Client: The target is an Hpt domain-containing protein from a Chloroflexota bacterium: MTDPIDAAVFAALVEMTGGEIDFVDELVDTYLEDGRNQLDAMRAAVAAEDDRSLGRAAHSLKSGSLNVGAMGLGELCRALEEAARSGSVPDASERVAAIDAGFDGARRELLAEREHRAPR

The starting nanobody, numbered sequentially along its chain, is: QVQLVETGGGSVQAGDSLTLSCAASERIALNYELGWYRQVPGKEREPVAALNLLNDRENYADSVEGRFTISRDNAKNTMYLRMSSLKPEDTAVYYCAAIRLRRSGPPEVYWGQGTQVTVSS

Computed backbone of the complex, before any changes:
């Protein structure tokens, strides 16, 4: 079973910022806002049967996901990007729904991690 | 403090290609956007191309789409702008920039000193 966020990858992100947790929070917020926008773009691209736009949105969400440790979500995006590039995207709506669910799981874990660190 | 240095400018003929380089003094954090801007004397500096480091999104001005390509080499802390099919209207001083994206407050922007590109007909 794969957690929505790979702890080792996320820890490497924290280390890259020199342990500056405010930077990490900014990166996570940027990722989450962009991810919602890319999901909207994917849905629009499916409706328009626009494989080029679908591939670009999948690529962007893949890149952000891998940077924050959402490795399973990143793999779903990679597969969609490849399908879009090949010109044949079977079950495009189902793939986007799976990505949406994966993004929601990643979002919840990233925000829960932030809440765990917050002083009370 | 991030310092940026552009190289690769020069004088060329219409239809030629040039590649601009922007070397950074240190690795740029993922919450930055890297970009190329250009300025014609008497006009405001305008965006040409941008690369978001977190998600690899590339954006281009309509006037250069399909002709210019932004890229980076993380091992060298260097960003590139490959310009092909150059036109006289591409003549300008080209600047690279690193723009820290924030949810609130003014963005932090680091500019290079610029490199001249001149395209003759």
């Amino acid at each position: 079973m794969t957690d929505p966020i790979d702890a080792a990858v996320f820890a490497a992100l924290v280390e890259m910022t020199g342990g500056e947790i405010d930077f990490v929070d900014e990166l996570v917020d940027t990722y989450l806002e962009d991810g919602r926008n890319q999901l909207d773009a994917m849905r629009a691209a499916v409706a328009a049967e626009d494989d080029r736009s679908l591939g670009r949105a999948a690529h962007s969400l893949k890149s952000g996901s891998l940077n924050v440790g959402a490795m399973g979500l990143g793999e779903l995006c990679r597969a969609l990007e490849e399908a879009a590039r090949s010109g044949s995207v079977p079950d495009a709506s189902e793939r986007v729904a799976a990505i949406d669910a994966g993004f929601d799981g990643a979002r919840r874990e990233l925000l829960a991690e932030r809440e765990h660190r917050a002083p009370r | 403090q991030v310092q940026l240095v552009e190289t690769g400018g020069g004088s060329v003929q219409a239809g030629d290609s040039l590649t601009l380089s922007c070397a950074a003094s240190e690795r740029i954090a993922l919450n930055y956007e890297l970009g190329w801007y250009r300025q014609v004397p008497g006009k405001e500096r305008e965006p040409v191309a941008a690369l978001n480091l977190l998600n690899d999104r590339e954006n281009y001005a309509d006037s250069v789409e399909g002709r210019f390509t932004i890229s980076r080499d993380n091992a060298k802390n260097t960003m590139y702008l490959r310009m092909s099919s150059l036109k006289p209207e591409d003549t300008a001083v080209y600047y690279c920039a690193a723009i820290r994206l924030r949810r609130s407050g003014p963005p932090e922007v680091y500019w290079g000193q610029g490199t001249q590109v001149t395209v003759s007909s």

Consultant: Every structure and outcome here comes from computational prediction, with no laboratory measurement behind it.

Client: What does Asn31Trp, in the binder's CDR1, do?

Consultant: Predicted binding is weaker than for the starting design. Asn31 hydrogen-bonds to target Glu26 and rests against target Leu27. Tryptophan puts a large ring in place of that small amide, and the variant has no reliable placement on the target. In this background, giving up the hydrogen bond may cost more than the ring returns.

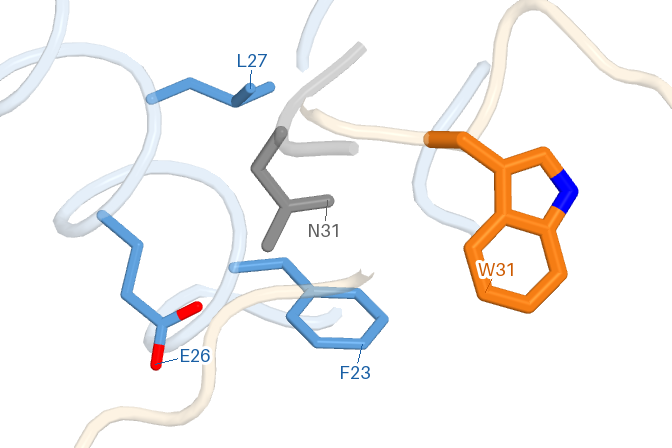
Asn31Trp is laid onto the earlier design's pose, with the old side chain gray, the new one orange and target Phe23, Glu26 and Leu27 blue. Dashes in these pictures mark polar contacts in a single prediction; the text goes by what most predictions agree on, which may be fewer bonds.

Client: How about Arg57Lys in CDR2?

Consultant: It underperforms the starting design in silico. Arg57 lies against target Ser60, whereas the lysine variant cannot be positioned with confidence. Lysine keeps the positive charge, so arginine's longer reach or flat guanidinium group may be what matters.

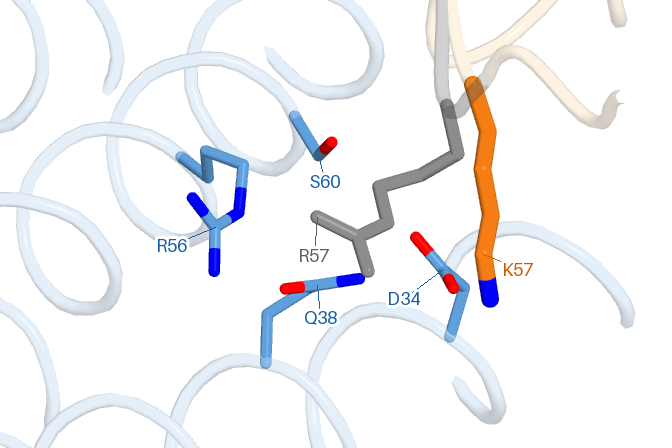
Arg57Lys is shown with target Asp34, Gln38, Arg56 and Ser60.

Client: What happens in CDR3 with Arg103Tyr?

Consultant: This replacement is predicted to destabilize the complex. Arg103 sits against target Asp29 and forms a salt bridge with it. The tyrosine's contacts are uncertain, but a neutral ring cannot supply that charge pairing, which is a plausible reason for the loss.

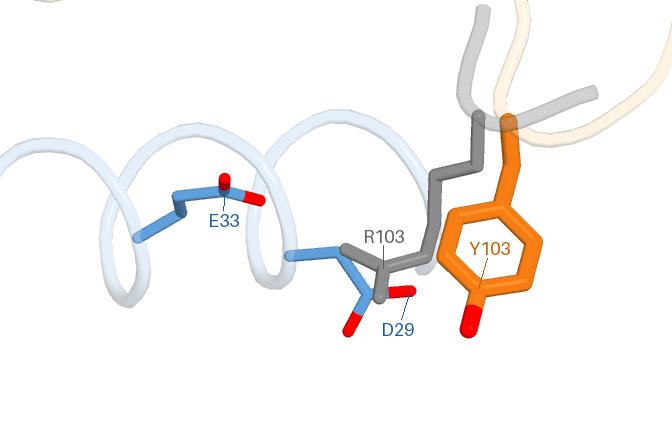
Arg103Tyr is overlaid on the earlier design's pose beside target Asp29 and Glu33.

Client: And a tyrosine in CDR2, Arg57Tyr?

Consultant: That variant is a poorer predicted binder than the start. No dependable arrangement emerges to show whether the contact with target Ser60 survives. A rigid, uncharged ring may suit this polar spot less well than a flexible arginine.

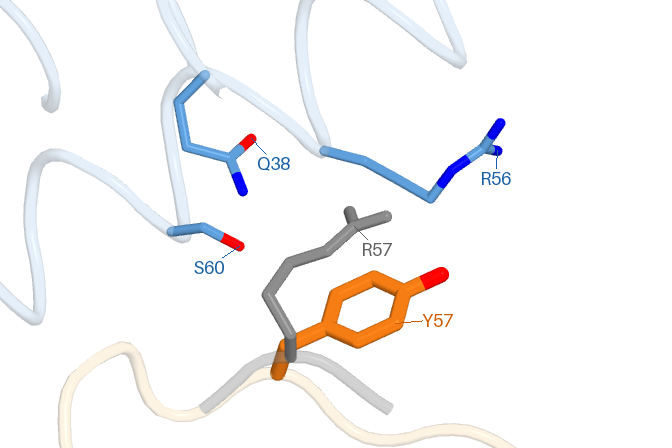
Arg57Tyr appears with target Gln38, Arg56 and Ser60.

Client: How does Leu54Gln fare in the same loop?

Consultant: It weakens predicted binding. Leu54 nestles against target Thr30, Tyr31 and Asn67, and makes a backbone hydrogen bond with that asparagine. The variant's binding geometry is unresolved, but a polar amide is probably a poor substitute for leucine's nonpolar surface here.

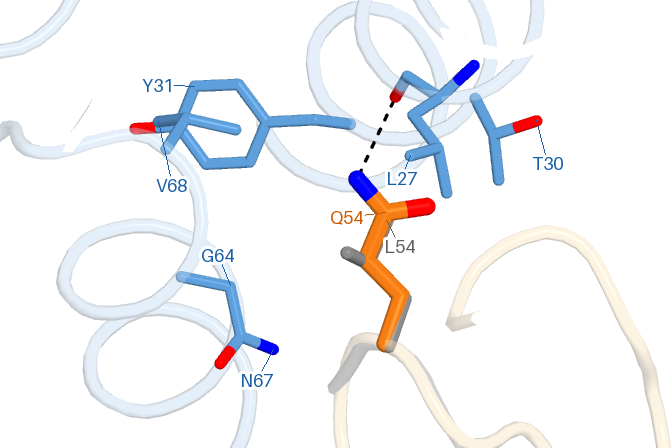
Leu54Gln is drawn among target Leu27, Thr30, Tyr31, Gly64, Asn67 and Val68.

Client: What does Arg103Leu give in CDR3?

Consultant: It gives a poorer predicted binder, with no trustworthy docked position. Leucine can mimic some of arginine's hydrocarbon stem, but it cannot form the salt bridge with target Asp29. As with tyrosine, the missing charge is a likely cause.

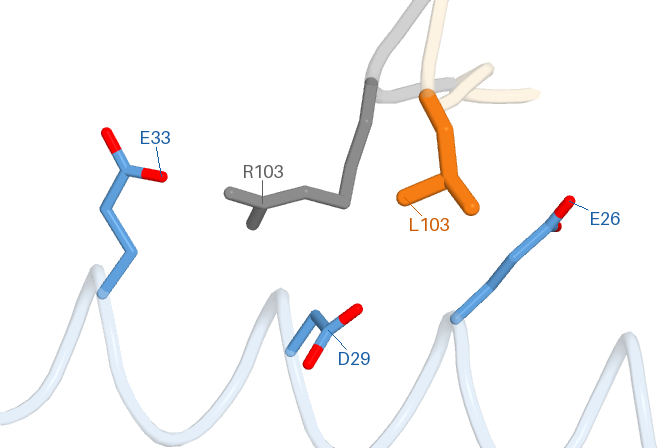
Arg103Leu is superimposed on the earlier design's pose near target Glu26, Asp29 and Glu33.

Client: What about Arg27His in CDR1?

Consultant: In silico, it underperforms the start. The binder's Arg27 only grazes target Met16, yet the histidine variant has no clear placement. So marginal a contact does not explain the result.

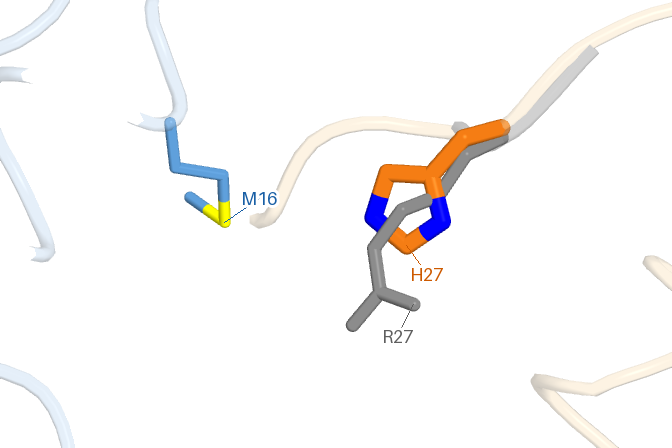
Arg27His is laid onto the earlier design's pose next to target Met16.

Client: How does Arg57Trp in CDR2 compare?

Consultant: Predicted binding is weaker here too. A bulky indole replaces the arginine that meets target Ser60, and where it would settle is unclear. Together with lysine and tyrosine, this suggests that neither charge nor size alone reproduces what arginine offers.

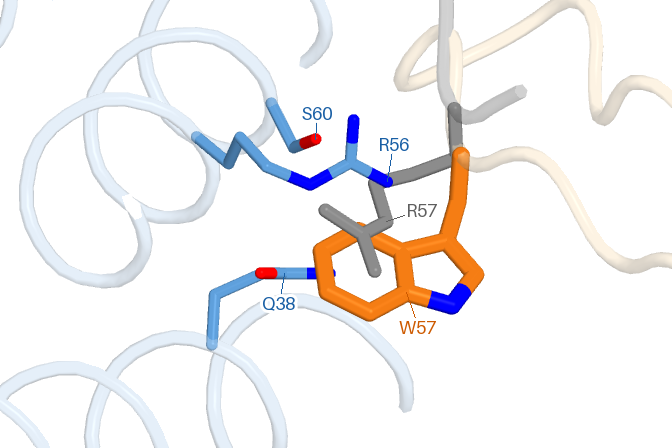
Arg57Trp is shown alongside target Gln38, Arg56 and Ser60.

Client: What is the effect of Leu30Arg in CDR1?

Consultant: It is predicted to destabilize the complex. Leu30 touches target Met16, Leu27 and Asn67, a largely nonpolar patch. The arginine's own contacts cannot be assigned, but burying a charge there would probably mean shedding water without gaining an acidic partner.

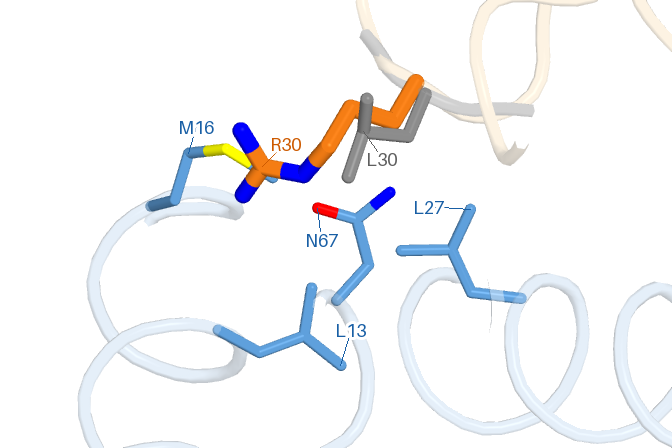
Leu30Arg is overlaid on the earlier design's pose with target Leu13, Met16, Leu27 and Asn67.

Client: And Leu54Tyr in CDR2?

Consultant: This variant is a poorer predicted binder than the start. Leucine's fit against target Thr30, Tyr31 and Asn67 gives way to an uncertain arrangement. Since glutamine also loses, the site may prefer a compact, nonpolar side chain to a longer or more polar one.

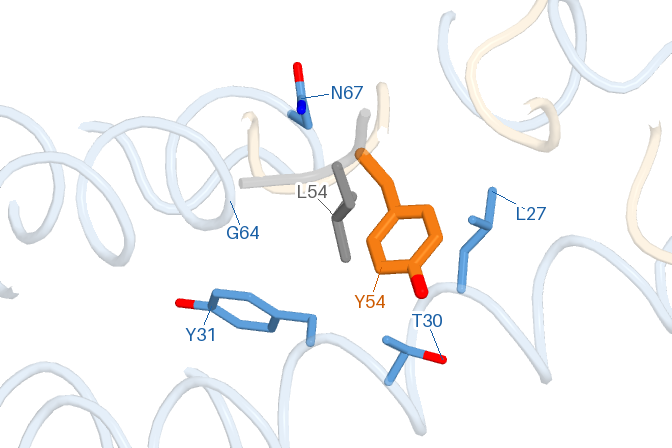
Leu54Tyr appears among target Leu27, Thr30, Tyr31, Gly64 and Asn67.

Client: What does reversing a CDR3 charge with Arg103Asp do?

Consultant: Predicted binding becomes weaker. The salt bridge to target Asp29 is no longer possible, and the complex is not reliably defined. Aspartate could be repelled by target Asp29 and nearby Glu33, though the neutral replacements suggest that losing arginine is costly enough by itself.

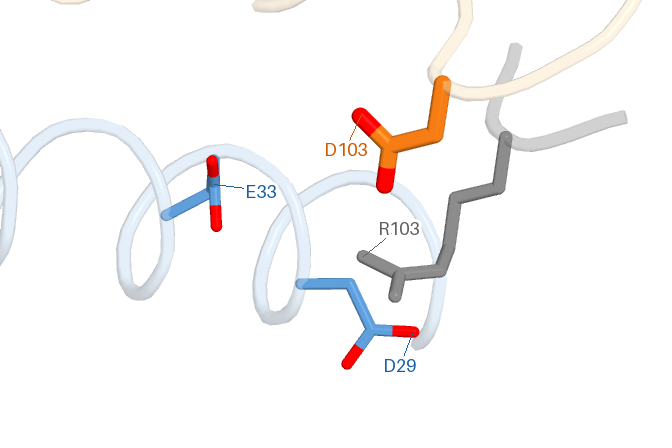
Arg103Asp is drawn with target Asp29 and Glu33.

Client: How does Leu53Ile in CDR2 turn out?

Consultant: It underperforms in silico. Leu53 only brushes target Asn67, and the isoleucine variant lacks a convincing bound position, so the contacts offer no explanation. Branching closer to the backbone might alter the loop's shape, but that is conjecture.

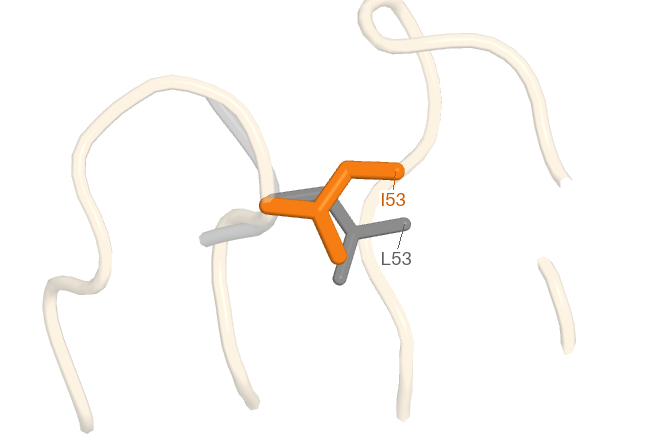
Leu53Ile is shown with no target residue close enough to be drawn.

Client: What about Asp56Gly, also in CDR2?

Consultant: That replacement is predicted to destabilize the complex. Asp56 leans on target Ser63 and hydrogen-bonds to it. Glycine removes the side chain and makes the backbone more flexible. Either could contribute, and the variant's structure is too uncertain to separate them.

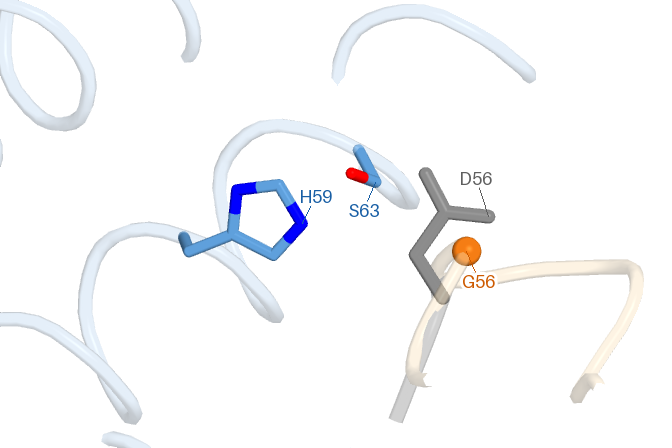
Asp56Gly appears beside target His59 and Ser63.

Client: What happens with Asn52Arg in that loop?

Consultant: Predicted binding is stronger than for the start, and this variant becomes the current lead. Asn52 has no consistent contact with the target, while arginine reaches target Thr30 and Asp34 and forms a salt bridge with the latter. A long, positive side chain seems well suited to this acidic helix. Elsewhere, the binder's Arg103 gains contact with target Asp25 and Glu26, including a salt bridge to Asp25, so some of the benefit may be indirect.

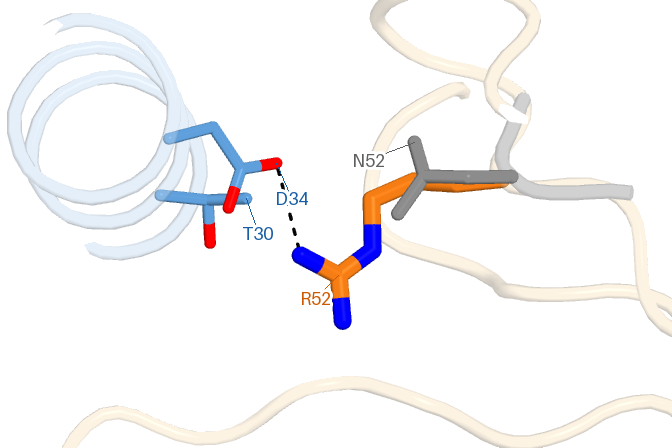
Asn52Arg is shown with target Thr30 and Asp34.

Client: With Arg52 carried forward, what does Arg57Thr do in CDR2?

Consultant: It makes a poorer predicted binder than the current lead. Arg57 now only skims target Ser60, and the threonine variant cannot be placed reliably. That faint contact hardly accounts for the loss, although the result agrees with the other replacements at this position. Arg57 stays.

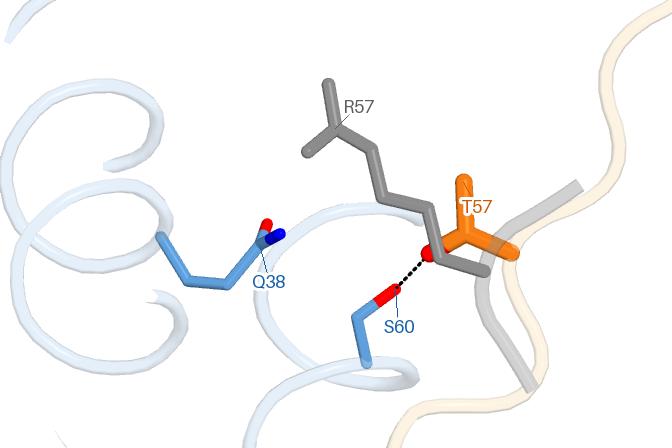
Arg57Thr is drawn near target Gln38 and Ser60.

Client: And Asn31Trp in CDR1, made on the current lead?

Consultant: It outperforms the current lead in silico by a large margin and takes its place. Asparagine's hydrogen bond to target Glu26 goes, but tryptophan keeps the contact with target Leu27 and extends across Met16, Thr17 and Phe23. Covering this mostly hydrophobic patch with a broad ring plausibly drives the gain.

Other contacts shift too. The binder's Leu30 now meets target Leu13, its Arg103 trades target Asp25 for a salt bridge with Glu33, and its Asp56 loses the hydrogen bond to target Ser63.

The same replacement weakens predicted binding in the starting design, and the only difference between the backgrounds is Arg52. Perhaps its salt bridge steadies the nanobody in a position where the ring can fit.

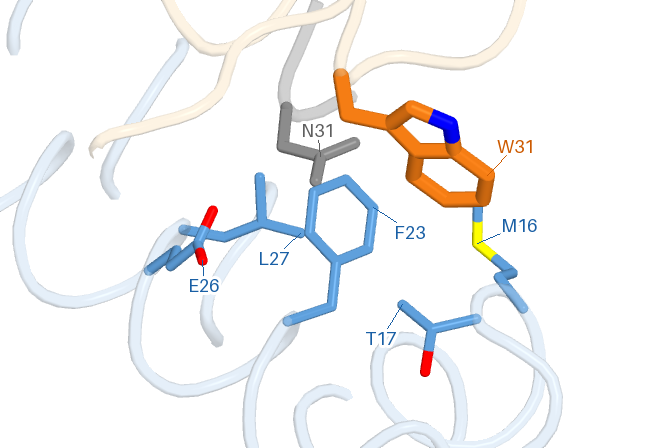
Asn31Trp is shown among target Met16, Thr17, Phe23, Glu26 and Leu27.

Client: Keeping Arg52 and Trp31, what does Arg100Lys do in CDR3?

Consultant: It is predicted to stabilize the complex further and is kept. In the current lead, Arg100 rests on target Phe23 and no longer has its original salt bridge to target Glu26. Lysine preserves the Phe23 contact. The visible change is at the binder's Arg102, which now also lies against Phe23 and forms a salt bridge with Glu26. The smaller lysine may leave room for that neighbor to engage.

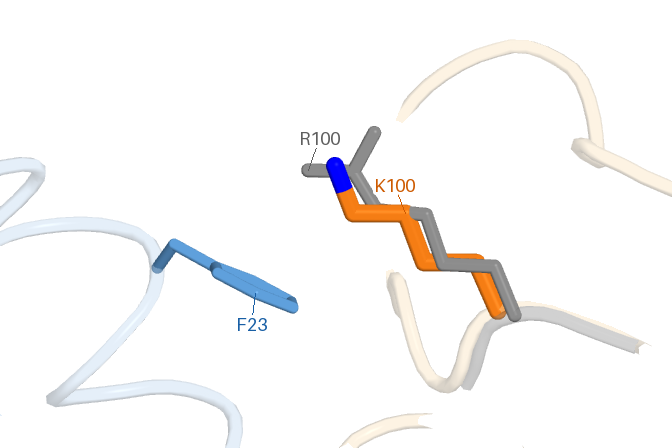
Arg100Lys appears next to target Phe23.

Client: Which design comes out best overall?

Consultant: The one combining Asn52Arg, Asn31Trp and Arg100Lys is a far better predicted binder than the start, and its interface is modelled with confidence. Its sequence is: QVQLVETGGGSVQAGDSLTLSCAASERIALWYELGWYRQVPGKEREPVAALRLLNDRENYADSVEGRFTISRDNAKNTMYLRMSSLKPEDTAVYYCAAIKLRRSGPPEVYWGQGTQVTVSS

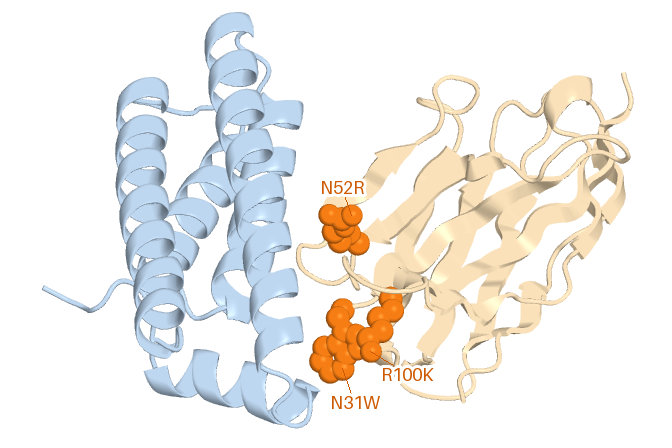
The whole final complex is shown with the target pale blue, the binder pale orange and the side chains that differ from the start as orange spheres.

Client: So what does this target want from a binder?

Consultant: The predictions favor nonpolar side chains over the target's hydrophobic surface. The binder's position 31 suits a large aromatic ring covering target Met16, Thr17, Phe23 and Leu27, provided Arg52 is present. Leucine is favored at position 30, against target Leu13, and at position 54, against target Thr30 and Tyr31.

They also favor long, positive side chains along the acidic helix. In the best design, the binder's Arg52 and Arg57 pair with target Asp34, Arg102 with target Glu26, and Arg103 with target Glu33, while lysine is preferred to arginine at position 100, beside target Phe23. Hydrogen bonds link the binder's Asn55, Asp56 and Ser104 to target Asp34, His59 and Glu26, respectively. The roles of positions 55, 102 and 104 rest on modelled contacts alone, since no variant changes them.

The predictions argue against replacing the binder's Arg57 or Arg103, putting arginine at 30, using glutamine or tyrosine at 54, or trimming Asp56 to glycine. Even the peripheral replacements Arg27His and Leu53Ile are disfavored. Most of these losses come from the starting background, however, and Trp31 shows that a side chain disfavored there can become favored once another part of the interface changes.